Researcher: The target is an RloB family protein from an unclassified Kitasatospora: MSDFRRRIPRSRKEVCRRVFRSRLLVFCASKKTEKQYLQELKSETKNMTVSIKVVAEPGDPLSVVRAARKYWKANVDDFDACWVVTDVDDFDLTAARQEARQAGIGLAVSDPCFEYWLLLHFRSHDSHLSSYKSVERLLAKHVPGYDKSDLDFSPFKGGVADAVERARKRWDECEGLADRNPSTRMHEIVSEMLA

The starting nanobody is: EVQLQASGGGFVQPGGSLRLSCAASGATSSRYTAGWFRQAPGKEREFVSAIGSEGLDFHYYADSVKGRFTISRDNSKNTVYLQMNSLRAEDTATYYCAWTRRFLARGSYDYWGQGTQVTVSS

Where does it sit?

Modeller: Numbering each chain sequentially, the binder's CDR3 lies against the target's Trp72, Asp80, Trp83 and Glu192, while CDR2 meets the target's Arg101 and Gly104. All structures and binding effects here are computed and would need confirming by experiment.

Researcher: The start is our reference, and each trial edits the binder. What about serine 30 to asparagine, tyrosine 32 to arginine and arginine 102 to lysine?

Modeller: Only Arg102 has steady contacts, including a hydrogen bond to the target's Ser22 and a salt bridge with its Glu192. Predicted binding is weaker, with no reliable placement. Lysine may not reproduce arginine's bonding, but the edits cannot be separated.

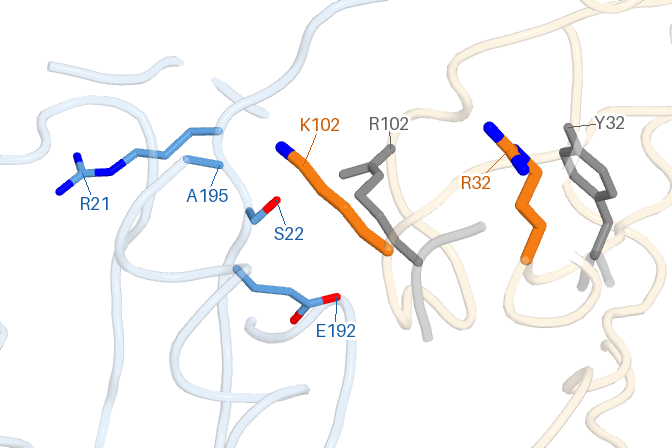
Arginine 102 to lysine and tyrosine 32 to arginine, with Ser22 and Glu192; old side chains are gray, new ones orange and target residues blue. In every panel, a dashed line is a polar contact in that particular model; a bond that most other predictions lack is treated as absent in the text.

Researcher: And alanine 105 to phenylalanine?

Modeller: Ala105 touches the target's Trp72 and bonds backbone to backbone with its Asp80. The edit is predicted to boost binding greatly and joins the reference. Phenylalanine keeps both contacts and adds the target's Ala81 as the binder shifts, probably filling space that alanine leaves empty.

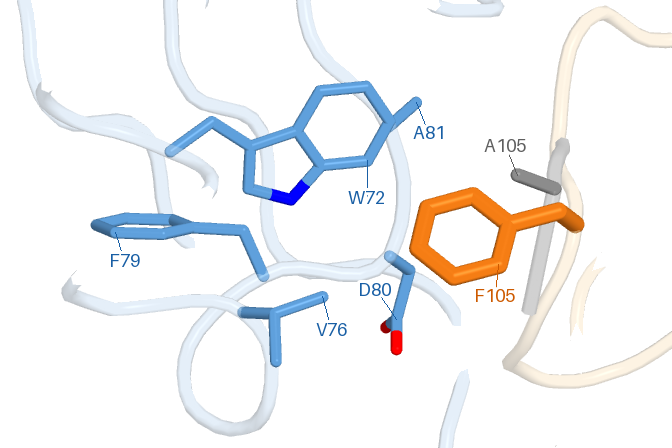
Alanine 105 to phenylalanine, with the target's Trp72, Asp80 and Ala81.

Researcher: What of arginine 106 to tyrosine, serine 108 to proline and tyrosine 109 to phenylalanine?

Modeller: Arg106 pairs with the target's Asp77, Ser108 bonds to the backbone of its Arg21, and Tyr109 has no regular partner. This is expected to be a much weaker binder, and its position is uncertain. Losing a charge pair and a backbone bond could both contribute.

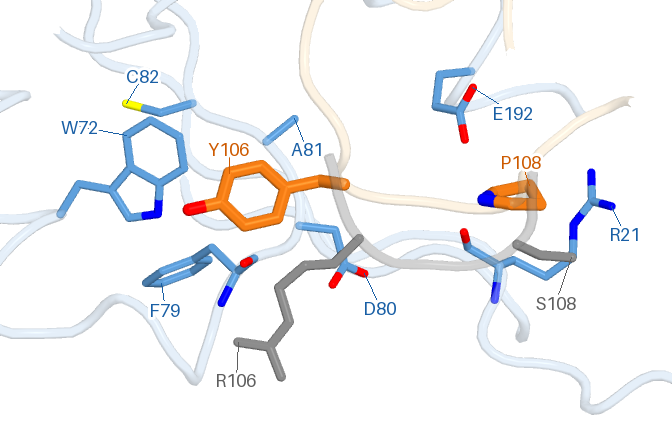
Arginine 106 to tyrosine and serine 108 to proline, overlaid on the reference pose with the target's Arg21 and Asp80.

Researcher: How does phenylalanine 103 to lysine fare?

Modeller: Phe103 rests against the target's Trp83, Ile105 and Gly106. Lysine is predicted to impair binding severely, leaving no dependable pose. That greasy patch probably cannot accommodate a charge.

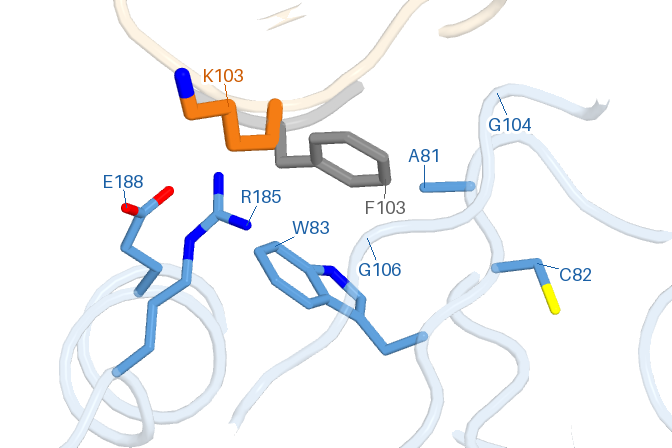
Phenylalanine 103 to lysine, with the target's Trp83 and Gly106.

Researcher: Glycine 107 to alanine?

Modeller: Gly107 only grazes the target's Arg21 and Asp80. Predicted binding is much weaker. Alanine presses against Asp80, the binder shifts, and its Asp57 loses a backbone bond to the target's Arg101. The loop may need glycine's small size or flexibility.

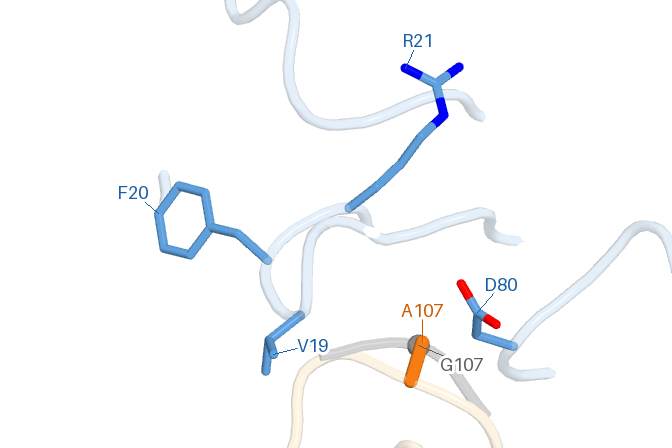
Glycine 107 to alanine, with the target's Arg21 and Asp80.

Researcher: What about leucine 104 to asparagine?

Modeller: Leu104 lies against the target's Ser22 and Asp80. The edit is expected to hurt badly, and no convincing arrangement emerges. A shorter, polar side chain presumably fits here less well.

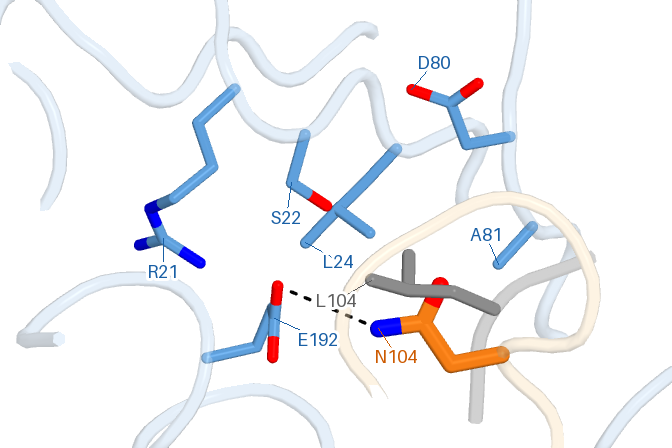
Leucine 104 to asparagine, with the target's Ser22 and Asp80.

Researcher: Suppose we combine glycine 55 to tyrosine, phenylalanine 58 to serine and serine 108 to isoleucine?

Modeller: Gly55's backbone bonds to the target's Arg101, while Phe58 touches its Gly104 and Ser108 its Arg21. The combination is predicted to diminish binding sharply. Without a trustworthy pose, the cause stays unclear.

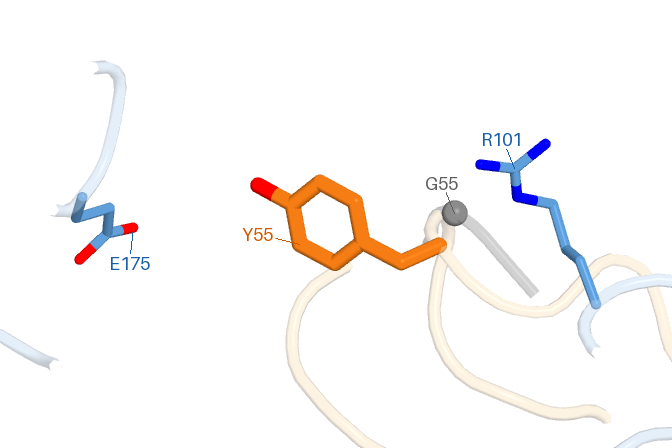
Glycine 55 to tyrosine, with the target's Arg101 and Glu175.

Researcher: And glycine 55 to glutamate, at that same contact with the target's Arg101?

Modeller: It is predicted to improve binding and is carried forward. Glu55 keeps the backbone bond and adds a salt bridge to the target's Arg185, so an acid seems to suit this basic patch. As the pose adjusts, the binder's Arg31 also pairs with the target's Glu175.

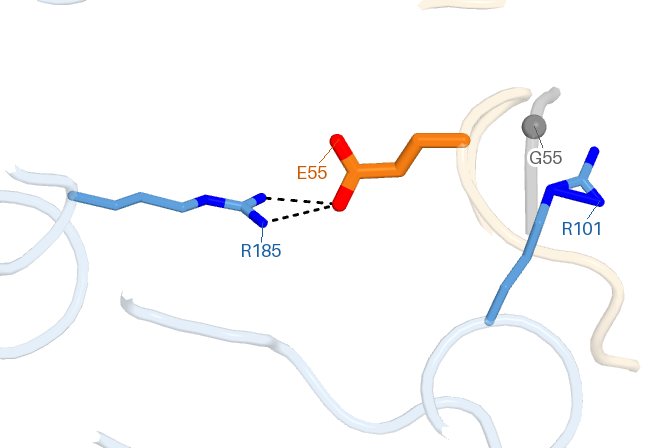
Glycine 55 to glutamate, with the target's Arg101 and Arg185.

Researcher: Next door, leucine 56 to aspartate?

Modeller: Leu56 now touches the target's Gly104. Predicted binding is weaker. Asp56 takes over the target's Arg185, Glu55 switches to its Arg180, and the binder's Asp57 loses its backbone bond. In this setting, the extra bridge apparently does not repay the lost contacts.

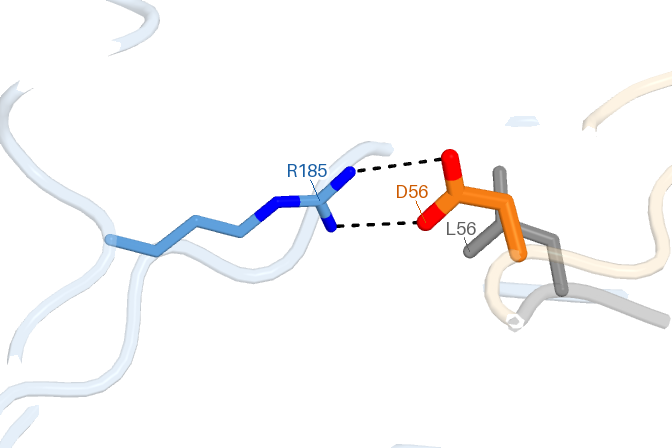
Leucine 56 to aspartate, with the old binder overlaid on the new pose beside the target's Arg185.

Researcher: What about serine 29 to phenylalanine, phenylalanine 105 to isoleucine and serine 108 to proline?

Modeller: Ser29 has no lasting contact, Phe105 touches the target's Trp72 and Gly104, and Ser108 bonds to its Arg21. Together the edits are expected to hurt greatly. Ile105 keeps Trp72, but Pro108 loses the backbone bond and Glu55 loses its links to the target. Any of these losses could matter.

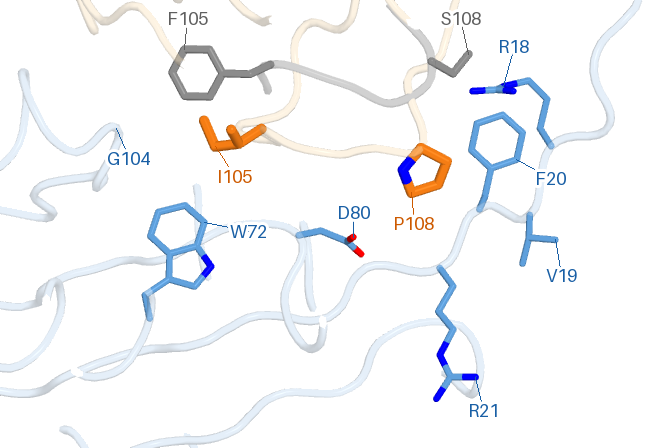
Phenylalanine 105 to isoleucine and serine 108 to proline, with the target's Arg21 and Trp72.

Researcher: Does leucine 104 to threonine change things, where leucine meets the target's Ser22 and Asp80?

Modeller: It is predicted to impair binding heavily. Threonine merely brushes the target's Asp80 and Ala81. Together with asparagine, this suggests the position needs leucine's nonpolar bulk.

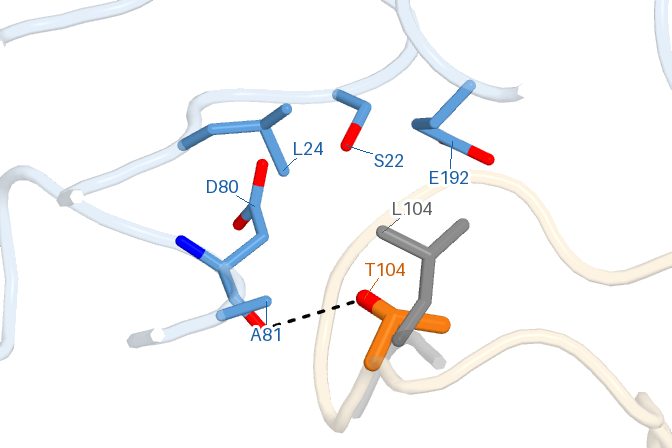
Leucine 104 to threonine, with the target's Ser22, Asp80 and Ala81.

Researcher: And serine 108 to proline alone?

Modeller: Ser108 has that backbone bond with the target's Arg21. The variant is expected to be a far weaker binder. Proline touches the target's Phe20 instead and loses the bond, probably because it lacks an amide hydrogen and constrains the loop. This edit could account for both earlier results involving it.

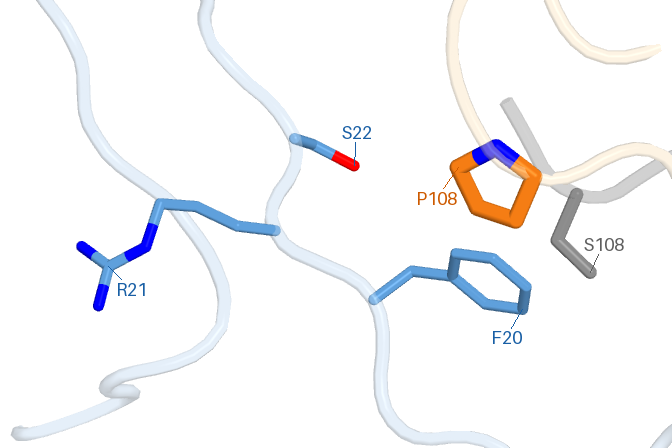
Serine 108 to proline, with the target's Phe20 and Arg21.

Researcher: What happens with serine 29 to phenylalanine, leucine 56 to aspartate and phenylalanine 105 to isoleucine?

Modeller: Ser29 is free, Leu56 touches the target's Gly104, and Phe105 meets that residue and its Trp72. Predicted binding is stronger, making this the reference. The binder's Ile105 preserves phenylalanine's contacts, while Phe29 finds no steady partner. Asp56 and Glu55 pair with the target's Arg185 and Arg180, and the binder's Arg101 gains the target's Asp172. Since Asp56 alone is predicted to hurt, context seems to matter, and no single edit earns the credit.

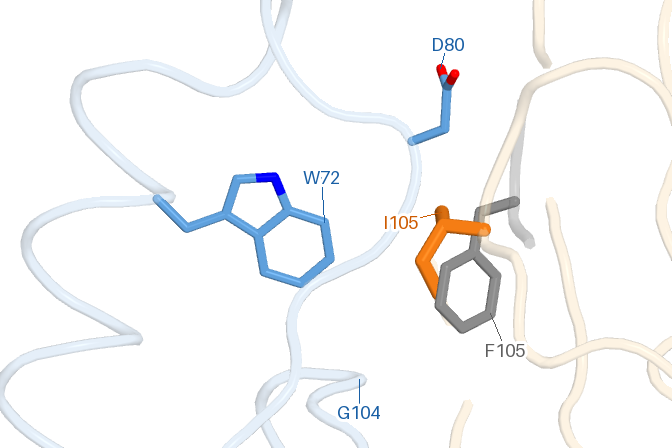
Phenylalanine 105 to isoleucine, with the target's Trp72, Asp80 and Gly104.

Researcher: Serine 30 to glutamate?

Modeller: Ser30 makes no consistent contact. Predicted binding is essentially unchanged, so the reference stays. Glutamate finds no partner either, which likely explains the indifference.

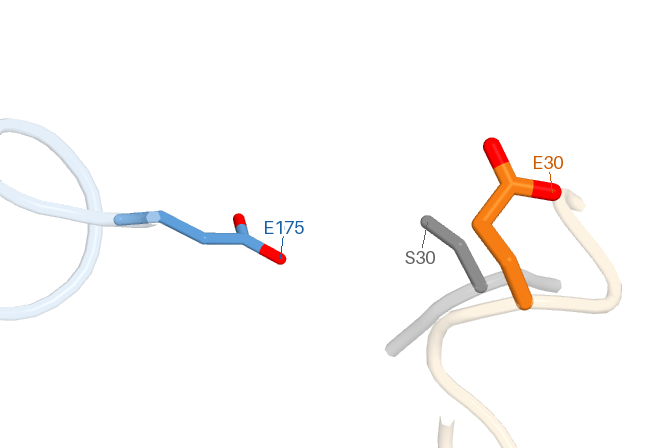
Serine 30 to glutamate, with the target's Glu175.

Researcher: How about arginine 31 to asparagine, glutamate 54 to aspartate and glutamate 55 to threonine?

Modeller: Arg31 pairs with the target's Asp172 and Glu175, Glu54 sits near that same Glu175, and Glu55 pairs with its Arg180. Predicted binding is about the same, and the reference stands. Those salt bridges vanish, but so does the like-charge encounter. The effects may cancel, or these bridges may contribute little.

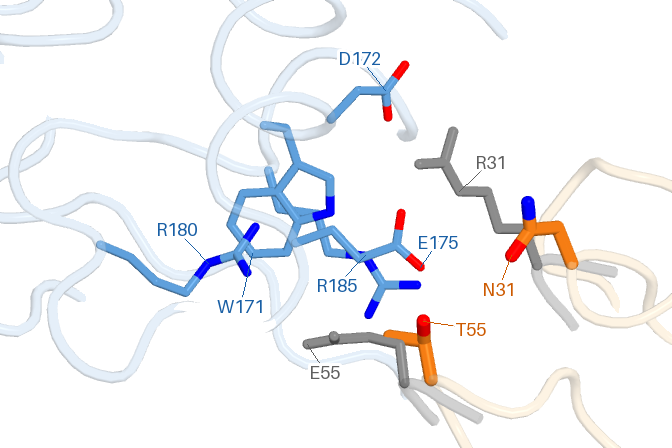
Arginine 31 to asparagine and glutamate 55 to threonine, with the target's Asp172, Glu175 and Arg180.

Researcher: And aspartate 56 to threonine, phenylalanine 58 to isoleucine and tyrosine 111 to histidine?

Modeller: Asp56 pairs with the target's Arg185, Phe58 touches its Gly104, and Tyr111 has no steady partner. The set is predicted to diminish binding. Thr56 meets Gly104, Ile58 hardly reaches it, and Glu55 returns to Arg185. Looser CDR2 packing may contribute, though nothing isolates it.

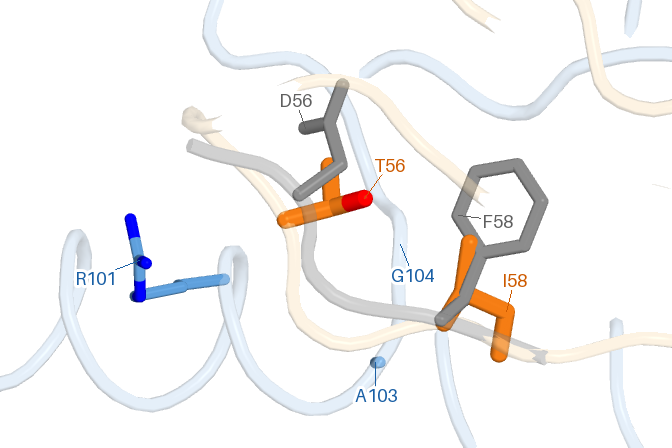
Phenylalanine 58 to isoleucine and aspartate 56 to threonine, with the old binder overlaid on the new pose by the target's Ala103 and Gly104.

Researcher: Which design comes out best overall?

Modeller: The one carrying Phe29, Glu55, Asp56 and Ile105: EVQLQASGGGFVQPGGSLRLSCAASGATFSRYTAGWFRQAPGKEREFVSAIGSEEDDFHYYADSVKGRFTISRDNSKNTVYLQMNSLRAEDTATYYCAWTRRFLIRGSYDYWGQGTQVTVSS

Its predicted binding is far stronger than the start's, and its interface is modelled confidently.

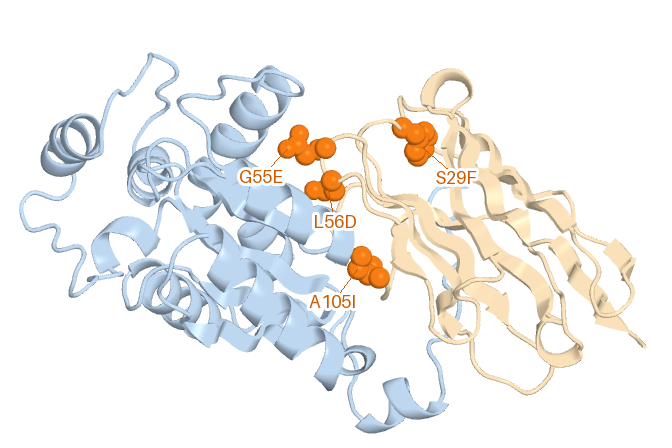
The final complex, with the target pale blue, the binder pale orange and side chains differing from the start as orange spheres.

Researcher: So what does this target want?

Modeller: The predictions favor a nonpolar CDR3 core: phenylalanine at binder position 103 against the target's Trp83, leucine at 104, and phenylalanine or isoleucine at 105 against its Trp72. They favor glycine at 107 and a backbone at 108 able to bond with the target's Arg21. The binder's Arg102 and Arg106 pair with the target's Glu192 and Asp77, though neither is tested alone. Acids in CDR2 suit the target's Arg180 and Arg185, depending on their neighbours. The changes to avoid are lysine at 103, small polar residues at 104, even a methyl group at 107, and proline at 108.